# An antibody Fv against an Alistipes DUF6908 protein

The starting design was an antibody Fv set against the mostly strand surface of a DUF6908 domain-containing protein from Alistipes. All structures and outcomes here were computed, and none was measured.

Target: MKKASEILRGLLALQTTKVDRSDGTYMPVHIEIIEKTDKYDHISLAHYGQQNGDAMRDPEMIIALHKESQQFIPYYYRNDYMGMEQYSVRWTNEGILLNRRLQADHTTFANRWLRNIATQQHLL

Starting design: VH: EVQLQQSGVELVRAGSSVKMSCKASGYTFTSADINWVKQRPGQGLEWIGYNYIRKDMVTYNEKFKGKTTLTVDKSSNTAYMQLRSLTSEDSAVYFCARLKRVGGQGAMDYWGQGTTLTVSS VL: DIQMTQIPSSLSASLGDRVSISCRASQDIKDQLNWYQQKPDGTIKLLIYFASSLESGVPSRFSGSGSGTDYSLTISNLEQEDIATYFCQQYLMYPKTFGGGTKLEIK

A model of the two together, with the target as the first chain:
């Protein structure tokens, strides 16, 4: 079973913003590097539904990938159907501060979600 | 330097529409969301919604859905809010505010100066 | 919606005083709380984010504390420029919601 960070890097290596390898059985995966900082790449990972013609995040996560160590830090969750938007990490001049419980929840969800994506989209 | 420059004072008649602007400078426009906030005298602050500029999405507070339309023009780094079917309840100061998509931690770190809307009978 | 109750609604204090403003959420907001300052001229700035983190350029006499449903903003050694209205705001769930505000006056 591949680690979530390896699955994420595998998605990025495809060099596309939309991955759809399921013949319509599963939602396409949307992936984009949305910001690069000195230490991190920040990656948006999303599934979209539709409601009255509007794209609905179901969900979106933002995941920081530490450039040097490849440390995997999911820290943002948004679900438009649930009315939920969460940030678990803050950046300060002295480093990263986090809500430990919420960040652990984000990590647990990201691990499960990326494993599901790997199965659904046939990513070795 | 980050700046959000809002359009000027609006005095409009009830029943009409108004469109106000928020021009951003000093940062990459698509790296952040633009939020809108209403302040009536004595009513505090109400969050209206935001544009997710990078993905061309909008999210509304349900209370304001139908009343407001939030749009952006990426070529001019400008966000717009249109209010329809104006009544005296719409008389307020309207702020735009930046929320960085990355590193913002859910906080609106820069605010425009506000646009005062007065709706007359 | 998460309701934010802010106490007191107004506060009168002397220069040099220490004051505290309470903000209570209708449910656990997991430190997803900001404090904003609105000056008499109407301008708004961020003071505190993530319940207790001081925004860059904000004087250290401002501090935030609390967890769960109960949070506070403390201003030590009050100065004339601290005359303002203070708002808490949760960002755990949308719609994002604000407290009713606390108007601070210097007597």
């Amino acid at each position: 079973m591949k680690k979530a960070s390896e699955i994420l890097r595998g998605l990025l290596a495809l060099q596309t913003t939309k991955v759809d390898r399921s013949d319509g059985t599963y939602m396409p995966v949307h992936i984009e590097i949305i910001e690069k900082t000195d230490k991190y790449d920040h990656i948006s990972l999303a599934h979209y539904g539709q409601q009255n013609g509007d794209a609905m995040r179901d969900p979106e996560m933002i995941i920081a990938l530490h450039k040097e160590s490849q440390q995997f830090i999911p820290y943002y969750y948004r679900n438009d159907y649930m009315g939920m938007e969460q940030y678990s990490v803050r950046w300060t001049n002295e480093g990263i501060l986090l809500n430990r419980r919420l960040q652990a929840d984000h990590t647990t969800f990201a691990n499960r979600w990326l494993r599901n994506i790997a199965t659904q989209q046939h990513l070795l | 330097e980050v700046q959000l420059q809002q359009s000027g004072v609006e005095l409009v008649r009830a029943g009409s529409s108004v469109k106000m602007s928020c021009k951003a400078s000093g940062y990459t426009f698509t790296s952040a969301d633009i939020n809108w906030v209403k302040q009536r005298p004595g009513q505090g602050l109400e969050w209206i919604g935001y544009n997710y500029i990078r993905k061309d999405m909008v999210t509304y507070n349900e209370k304001f859905k139908g009343k407001t339309t939030l749009t952006v023009d990426k070529s001019s780094n400008t966000a717009y809010m249109q209010l329809r079917s104006l009544t005296s309840e719409d008389s307020a100061v309207y702020f735009c505010a930046r929320l960085k998509r990355v590193g913002g931690q859910g906080a609106m770190d820069y605010w425009g100066q506000g646009t005062t809307l007065t709706v007359s009978s | 919606d998460i309701q934010m109750t802010q106490i007191p609604s107004s506060l009168s204090a002397s220069l040099g005083d220490r004051v505290s403003i309470s903000c209570r959420a209708s449910q656990d907001i997991k430190d997803q709380l900001n404090w904003y300052q609105q000056k008499p001229d109407g301008t708004i700035k961020l003071l505190i984010y993530f319940a207790s983190s001081l925004e860059s350029g904000v004087p250290s006499r401002f501090s935030g504390s609390g967890s769960g449903t109960d949070y506070s903003l403390t201003i030590s050694n009050l100065e004339q420029e601290d005359i303002a209205t203070y708002f808490c705001q949760q960002y755990l769930m949308y719609p994002k919601t604000f407290g009713g505000g606390t108007k601070l006056e210097i007597k």

Numbering runs sequentially along each chain. Binder residues are marked VH or VL, and unmarked residues are the target's. CDR-H2 faced Glu32, Tyr48, Arg57 and Glu60, CDR-H3 reached across the strands, and VL lay along the stretch from Gly83 to Arg90. Each variant was made from the incumbent, the best design so far, and compared with it.

Variant 1 combined VH Tyr50Leu, VH Tyr52Arg and VL Phe50Val. VH Tyr50 had hydrogen-bonded to Arg57 and Glu85, and VH Tyr52 to Glu60, while VL Phe50 rested against Ser88, Arg90, Leu98 and Asn99. The set was predicted to weaken binding greatly. No reliable pose emerged, but removing three aromatic rings plausibly cost both packing and hydrogen bonds.

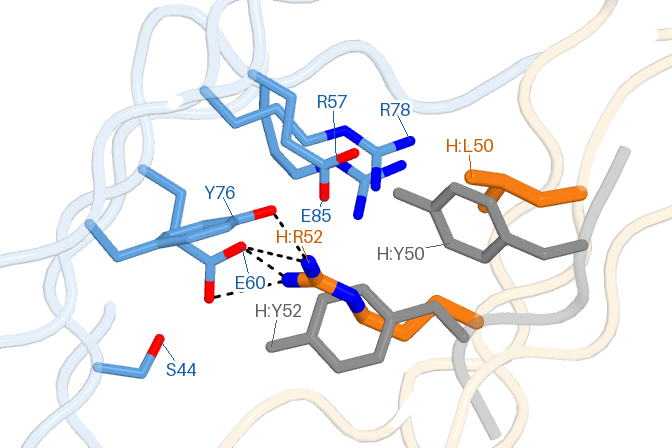
VH Tyr52Arg and VH Tyr50Leu near Arg57, Glu60 and Glu85, with old side chains gray, new ones orange and target residues blue. The close-ups each come from a single predicted structure, whose polar contacts are dashed; some don't hold up in repeat predictions, and the text doesn't count them.

Variant 2 made VH Lys55Tyr, VH Thr59Arg and VH Val102His. The lysine had bonded to Ser44, Tyr48 and Glu60, the threonine to Arg57, and the valine lay against Glu35 and His42. Predicted binding weakened sharply, and the Fv could not be placed with confidence. Losing the lysine's polar network or putting a positive charge beside Arg57 may have contributed.

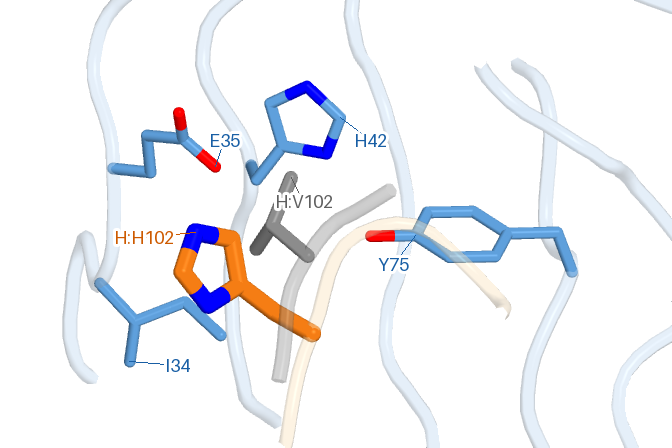
VH Val102His with Ile34, Glu35, His42 and Tyr75.

Variant 3 carried VH Met57Trp with VL Lys30Leu, Ser52Asp and Lys96His. The methionine had covered Tyr48, Ala55 and Arg57, and VL Lys30 made a backbone hydrogen bond with Asn99. VL Ser52 and VL Lys96 only grazed Arg90 and Glu85, respectively. Predicted binding stayed about level. The tryptophan covered the same patch, the aspartate paired with Arg90 and the histidine bonded to Glu85. Lost bonds, including VH Tyr52's to Glu60, may have offset these gains.

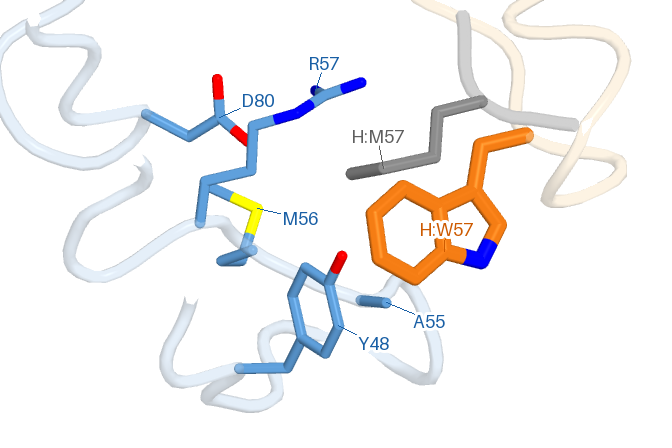
VH Met57Trp with Tyr48, Ala55 and Arg57.

Variant 4 was VH Leu99Arg alone, at a residue that had just brushed Tyr87. It was predicted to leave binding essentially unchanged. The arginine formed a salt bridge with Glu85, perhaps adding little because VH Arg101 already paired with that carboxylate.

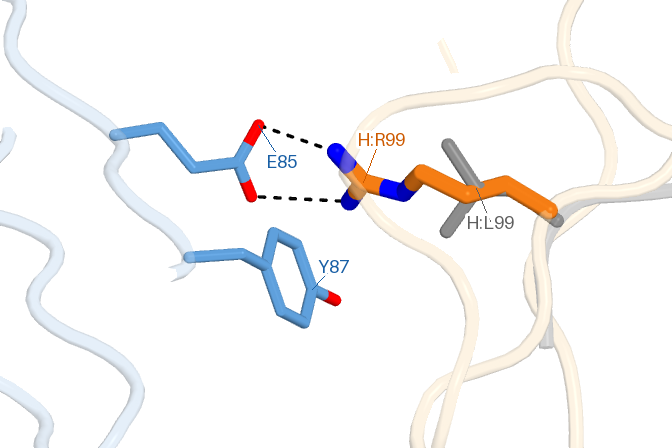
VH Leu99Arg with Glu85 and Tyr87.

Variant 5 joined VH Arg54Lys, VH Val102Gly and VL Ser53Lys. The arginine had paired with Glu32 and bonded to the Ile34 backbone, the valine contacted Glu35 and His42, and the serine bonded to Arg90. A large weakening of binding was predicted, with no trustworthy pose. Glycine would give up the valine's packing, and a lysine beside Arg90 might be repelled.

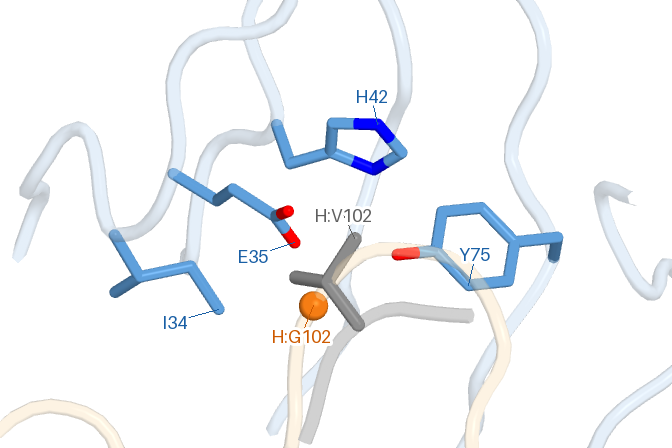
VH Val102Gly with Ile34, Glu35 and His42.

Variant 6 introduced VH Lys55Met, VH Leu99Asp and VL Lys96Leu. VH Lys55 had engaged Ser44, Tyr48 and Glu60, whereas the other two lightly touched Tyr87 and Glu85, respectively. These were predicted to weaken binding severely, and the pose was uncertain. All three made the binder more negative near Glu60 or Glu85, a possible cause.

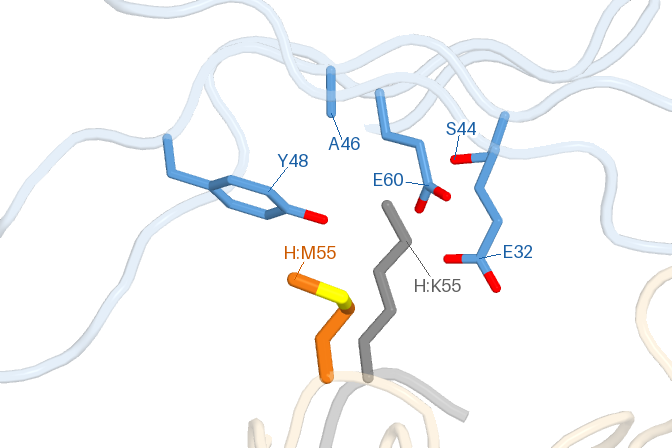
VH Lys55Met with Ser44, Tyr48 and Glu60.

Variant 7 brought together VH Ser31Asn, VL Leu92Thr and VL Tyr94Leu. The serine had skimmed Glu35, and the leucine contacted Gln86 and shared a backbone hydrogen bond with Glu85. The tyrosine lay against Arg78, Gly83 and Glu85. This variant was predicted to strengthen binding and became the incumbent. VL Leu94 kept the Arg78 contact and a backbone bond to Gly83, and VL Met93 settled against Met84. The asparagine and threonine made only faint contact, so the gain had no clear explanation.

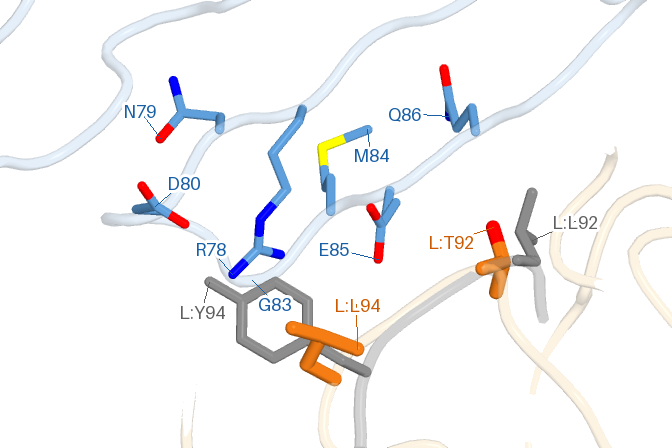
VL Tyr94Leu and VL Leu92Thr with Arg78, Gly83, Met84, Glu85 and Gln86.

Variant 8 comprised VH Arg54Lys, VH Gly104Ser and VL Gln32Tyr. The arginine had held Glu32 and Ile34, the glycine sat loosely by Tyr87 and Val89, and the glutamine bonded to the Tyr87 backbone. Binding was predicted to weaken greatly. The tyrosine kept that bond and added packing on Tyr87 and Leu102, while the lysine retained the Glu32 salt bridge but lost the Ile34 backbone bond. Contacts with Ile62, Met84 and Asn99 also disappeared, suggesting a wider disturbance.

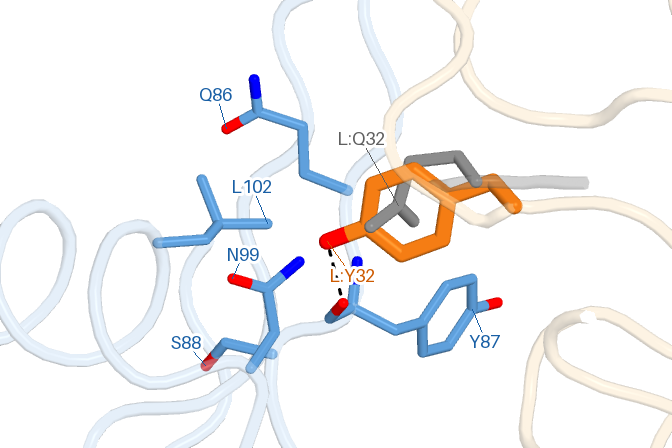
VL Gln32Tyr with Gln86, Tyr87 and Leu102.

Variant 9 made VH Thr59Phe, VH Gly103Ile and VL Gln32Arg. The threonine had bonded to Arg57 and the glutamine to the Tyr87 backbone, and the glycine lay lightly against Tyr75 and Val89 through Trp91. The prediction was for much weaker binding, with no dependable pose. Each new side chain was larger, and any might have fitted poorly.

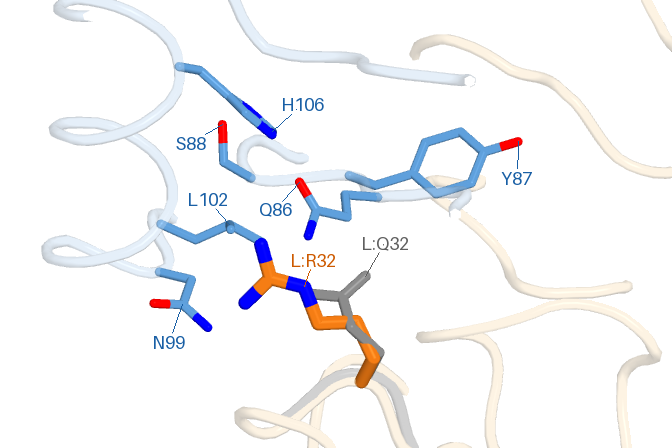
VL Gln32Arg, overlaid on the incumbent's pose, with Gln86, Tyr87 and Asn99.

Variant 10 changed only VL Leu94Asp, where the leucine had leaned on Arg78 and made a backbone bond to Gly83. The substitution was predicted to strengthen binding greatly and was carried forward. The aspartate formed a salt bridge with Arg78 and kept the backbone bond, while VL Gln32 gained contacts with Glu85 and Gln86. Pairing with Arg78 apparently outweighed the nearby negative charge of Glu85.

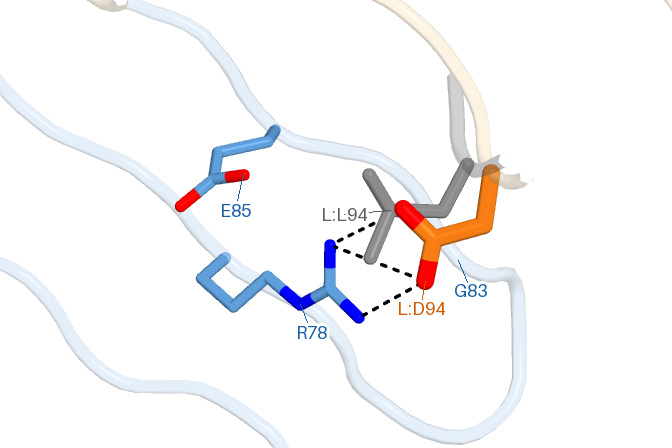
VL Leu94Asp with Arg78, Gly83 and Glu85.

Variant 11 combined VH Gly106Gln, VL Asp31Glu and VL Asp94Phe. The first two residues had only grazed Tyr87 and Asn99, respectively, and the third paired with Arg78. Predicted binding weakened steeply. The glutamine reached Tyr87 and the Val89 backbone, and the phenylalanine lay against Arg78, Gly83 and Glu85, but the salt bridge was gone. Given variant 10, that loss probably mattered, although VH Tyr50 and VH Tyr52 also left Arg57.

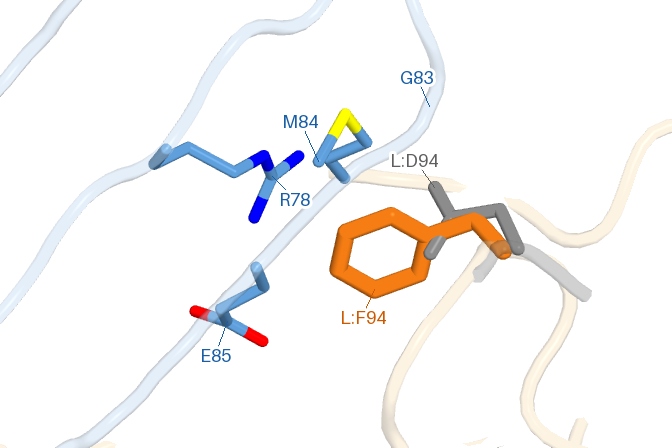
VL Asp94Phe with Arg78, Gly83 and Glu85.

Variant 12 was the single substitution VL Lys30Asn, at a lysine now only skirting Gln86 and Asn99. Binding was predicted to remain much the same. The asparagine just brushed Asn99, consistent with a peripheral position.

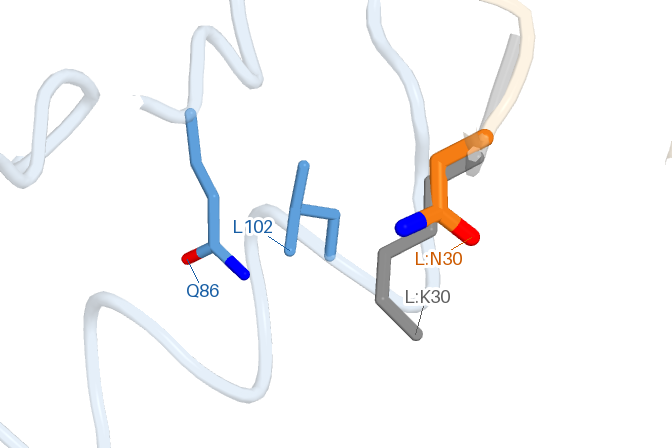
VL Lys30Asn with Gln86 and Leu102.

Variant 13 grouped VH Arg54Lys, VH Gly106Asp and VL Tyr91Phe. The arginine had gripped Glu32 and Ile34, while the glycine grazed Tyr87 and the tyrosine pressed against it. Together they were predicted to weaken binding. The phenylalanine preserved its contact, but the lysine lost both the salt bridge and the backbone bond, and the aspartate sat near the like charge of Glu85. Either could account for the decline.

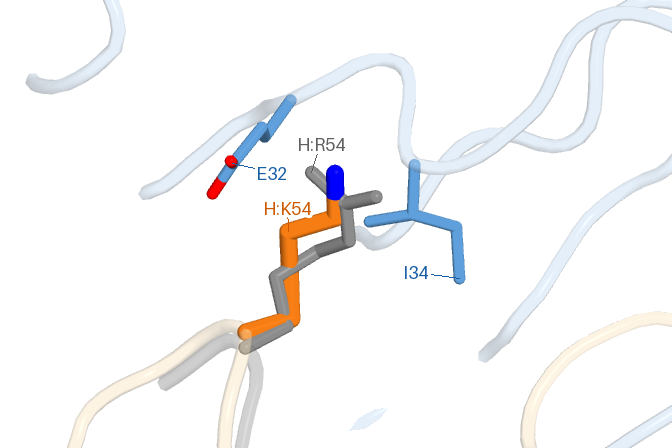
VH Arg54Lys with Glu32 and Ile34.

Variant 14 carried VH Gly103Phe with VL Lys30Asn, Tyr91His and Thr92Leu. The glycine had made slight contact with Trp91, and the lysine with Gln86 and Asn99. The tyrosine rested on Tyr87, and the threonine shared a backbone bond with Glu85. The combination was predicted to strengthen binding and was kept. The phenylalanine nestled among Glu35, Thr37, His42 and Trp91, and its backbone bonded to Tyr75 and Trp91. Because the VL substitutions largely preserved their contacts, filling this site was the likeliest cause, though it was never tested alone.

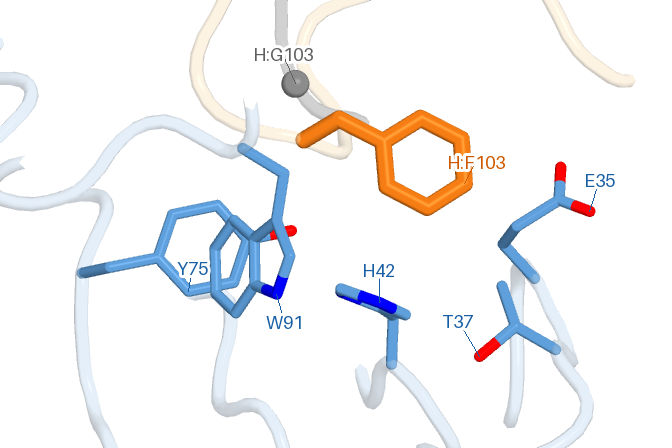
VH Gly103Phe with Glu35, Thr37, His42, Tyr75 and Trp91.

Variant 14 was the best design overall, with a confident modelled interface and much stronger predicted binding than the start. It retained VH Ser31Asn and Gly103Phe plus VL Lys30Asn, Tyr91His and Tyr94Asp, while VL position 92 had returned to leucine.

Final design: VH: EVQLQQSGVELVRAGSSVKMSCKASGYTFTNADINWVKQRPGQGLEWIGYNYIRKDMVTYNEKFKGKTTLTVDKSSNTAYMQLRSLTSEDSAVYFCARLKRVFGQGAMDYWGQGTTLTVSS VL: DIQMTQIPSSLSASLGDRVSISCRASQDINDQLNWYQQKPDGTIKLLIYFASSLESGVPSRFSGSGSGTDYSLTISNLEQEDIATYFCQQHLMDPKTFGGGTKLEIK

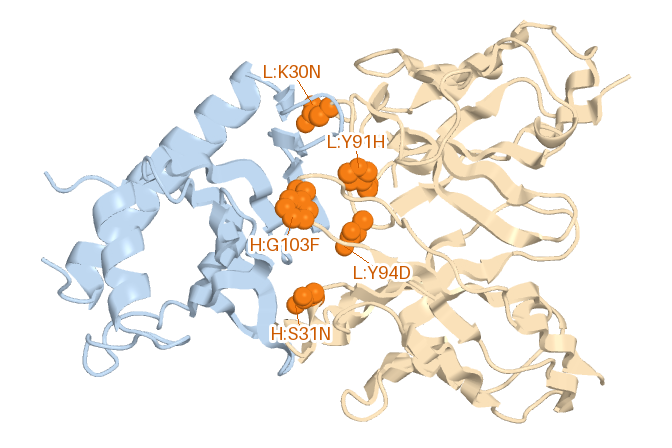
The final complex, with the target pale blue, the binder pale orange and side chains that differ from the start as orange spheres.

For this target, the predictions most clearly favor aspartate at VL 94, facing Arg78, over a hydrophobic residue. More tentatively, they favor phenylalanine at VH 103 beside His42 and Trp91, and a ring at VL 91 against Tyr87. They also favor keeping VH Arg54 for Glu32 and Ile34, VH Lys55 for Ser44 and Tyr48, and VH Tyr50 and VH Tyr52 for Arg57 and Glu60. The same holds for the packing of VH Val102 and VL Phe50 and the hydrogen bonding of VL Gln32, although all these were replaced only in combination. VL 30 appears tolerant, and an extra salt bridge to Glu85 brought no predicted gain. The likely things to avoid are new acidic residues at VH 99 or 106, near Glu85, and new positive charges beside Arg57 or Arg90.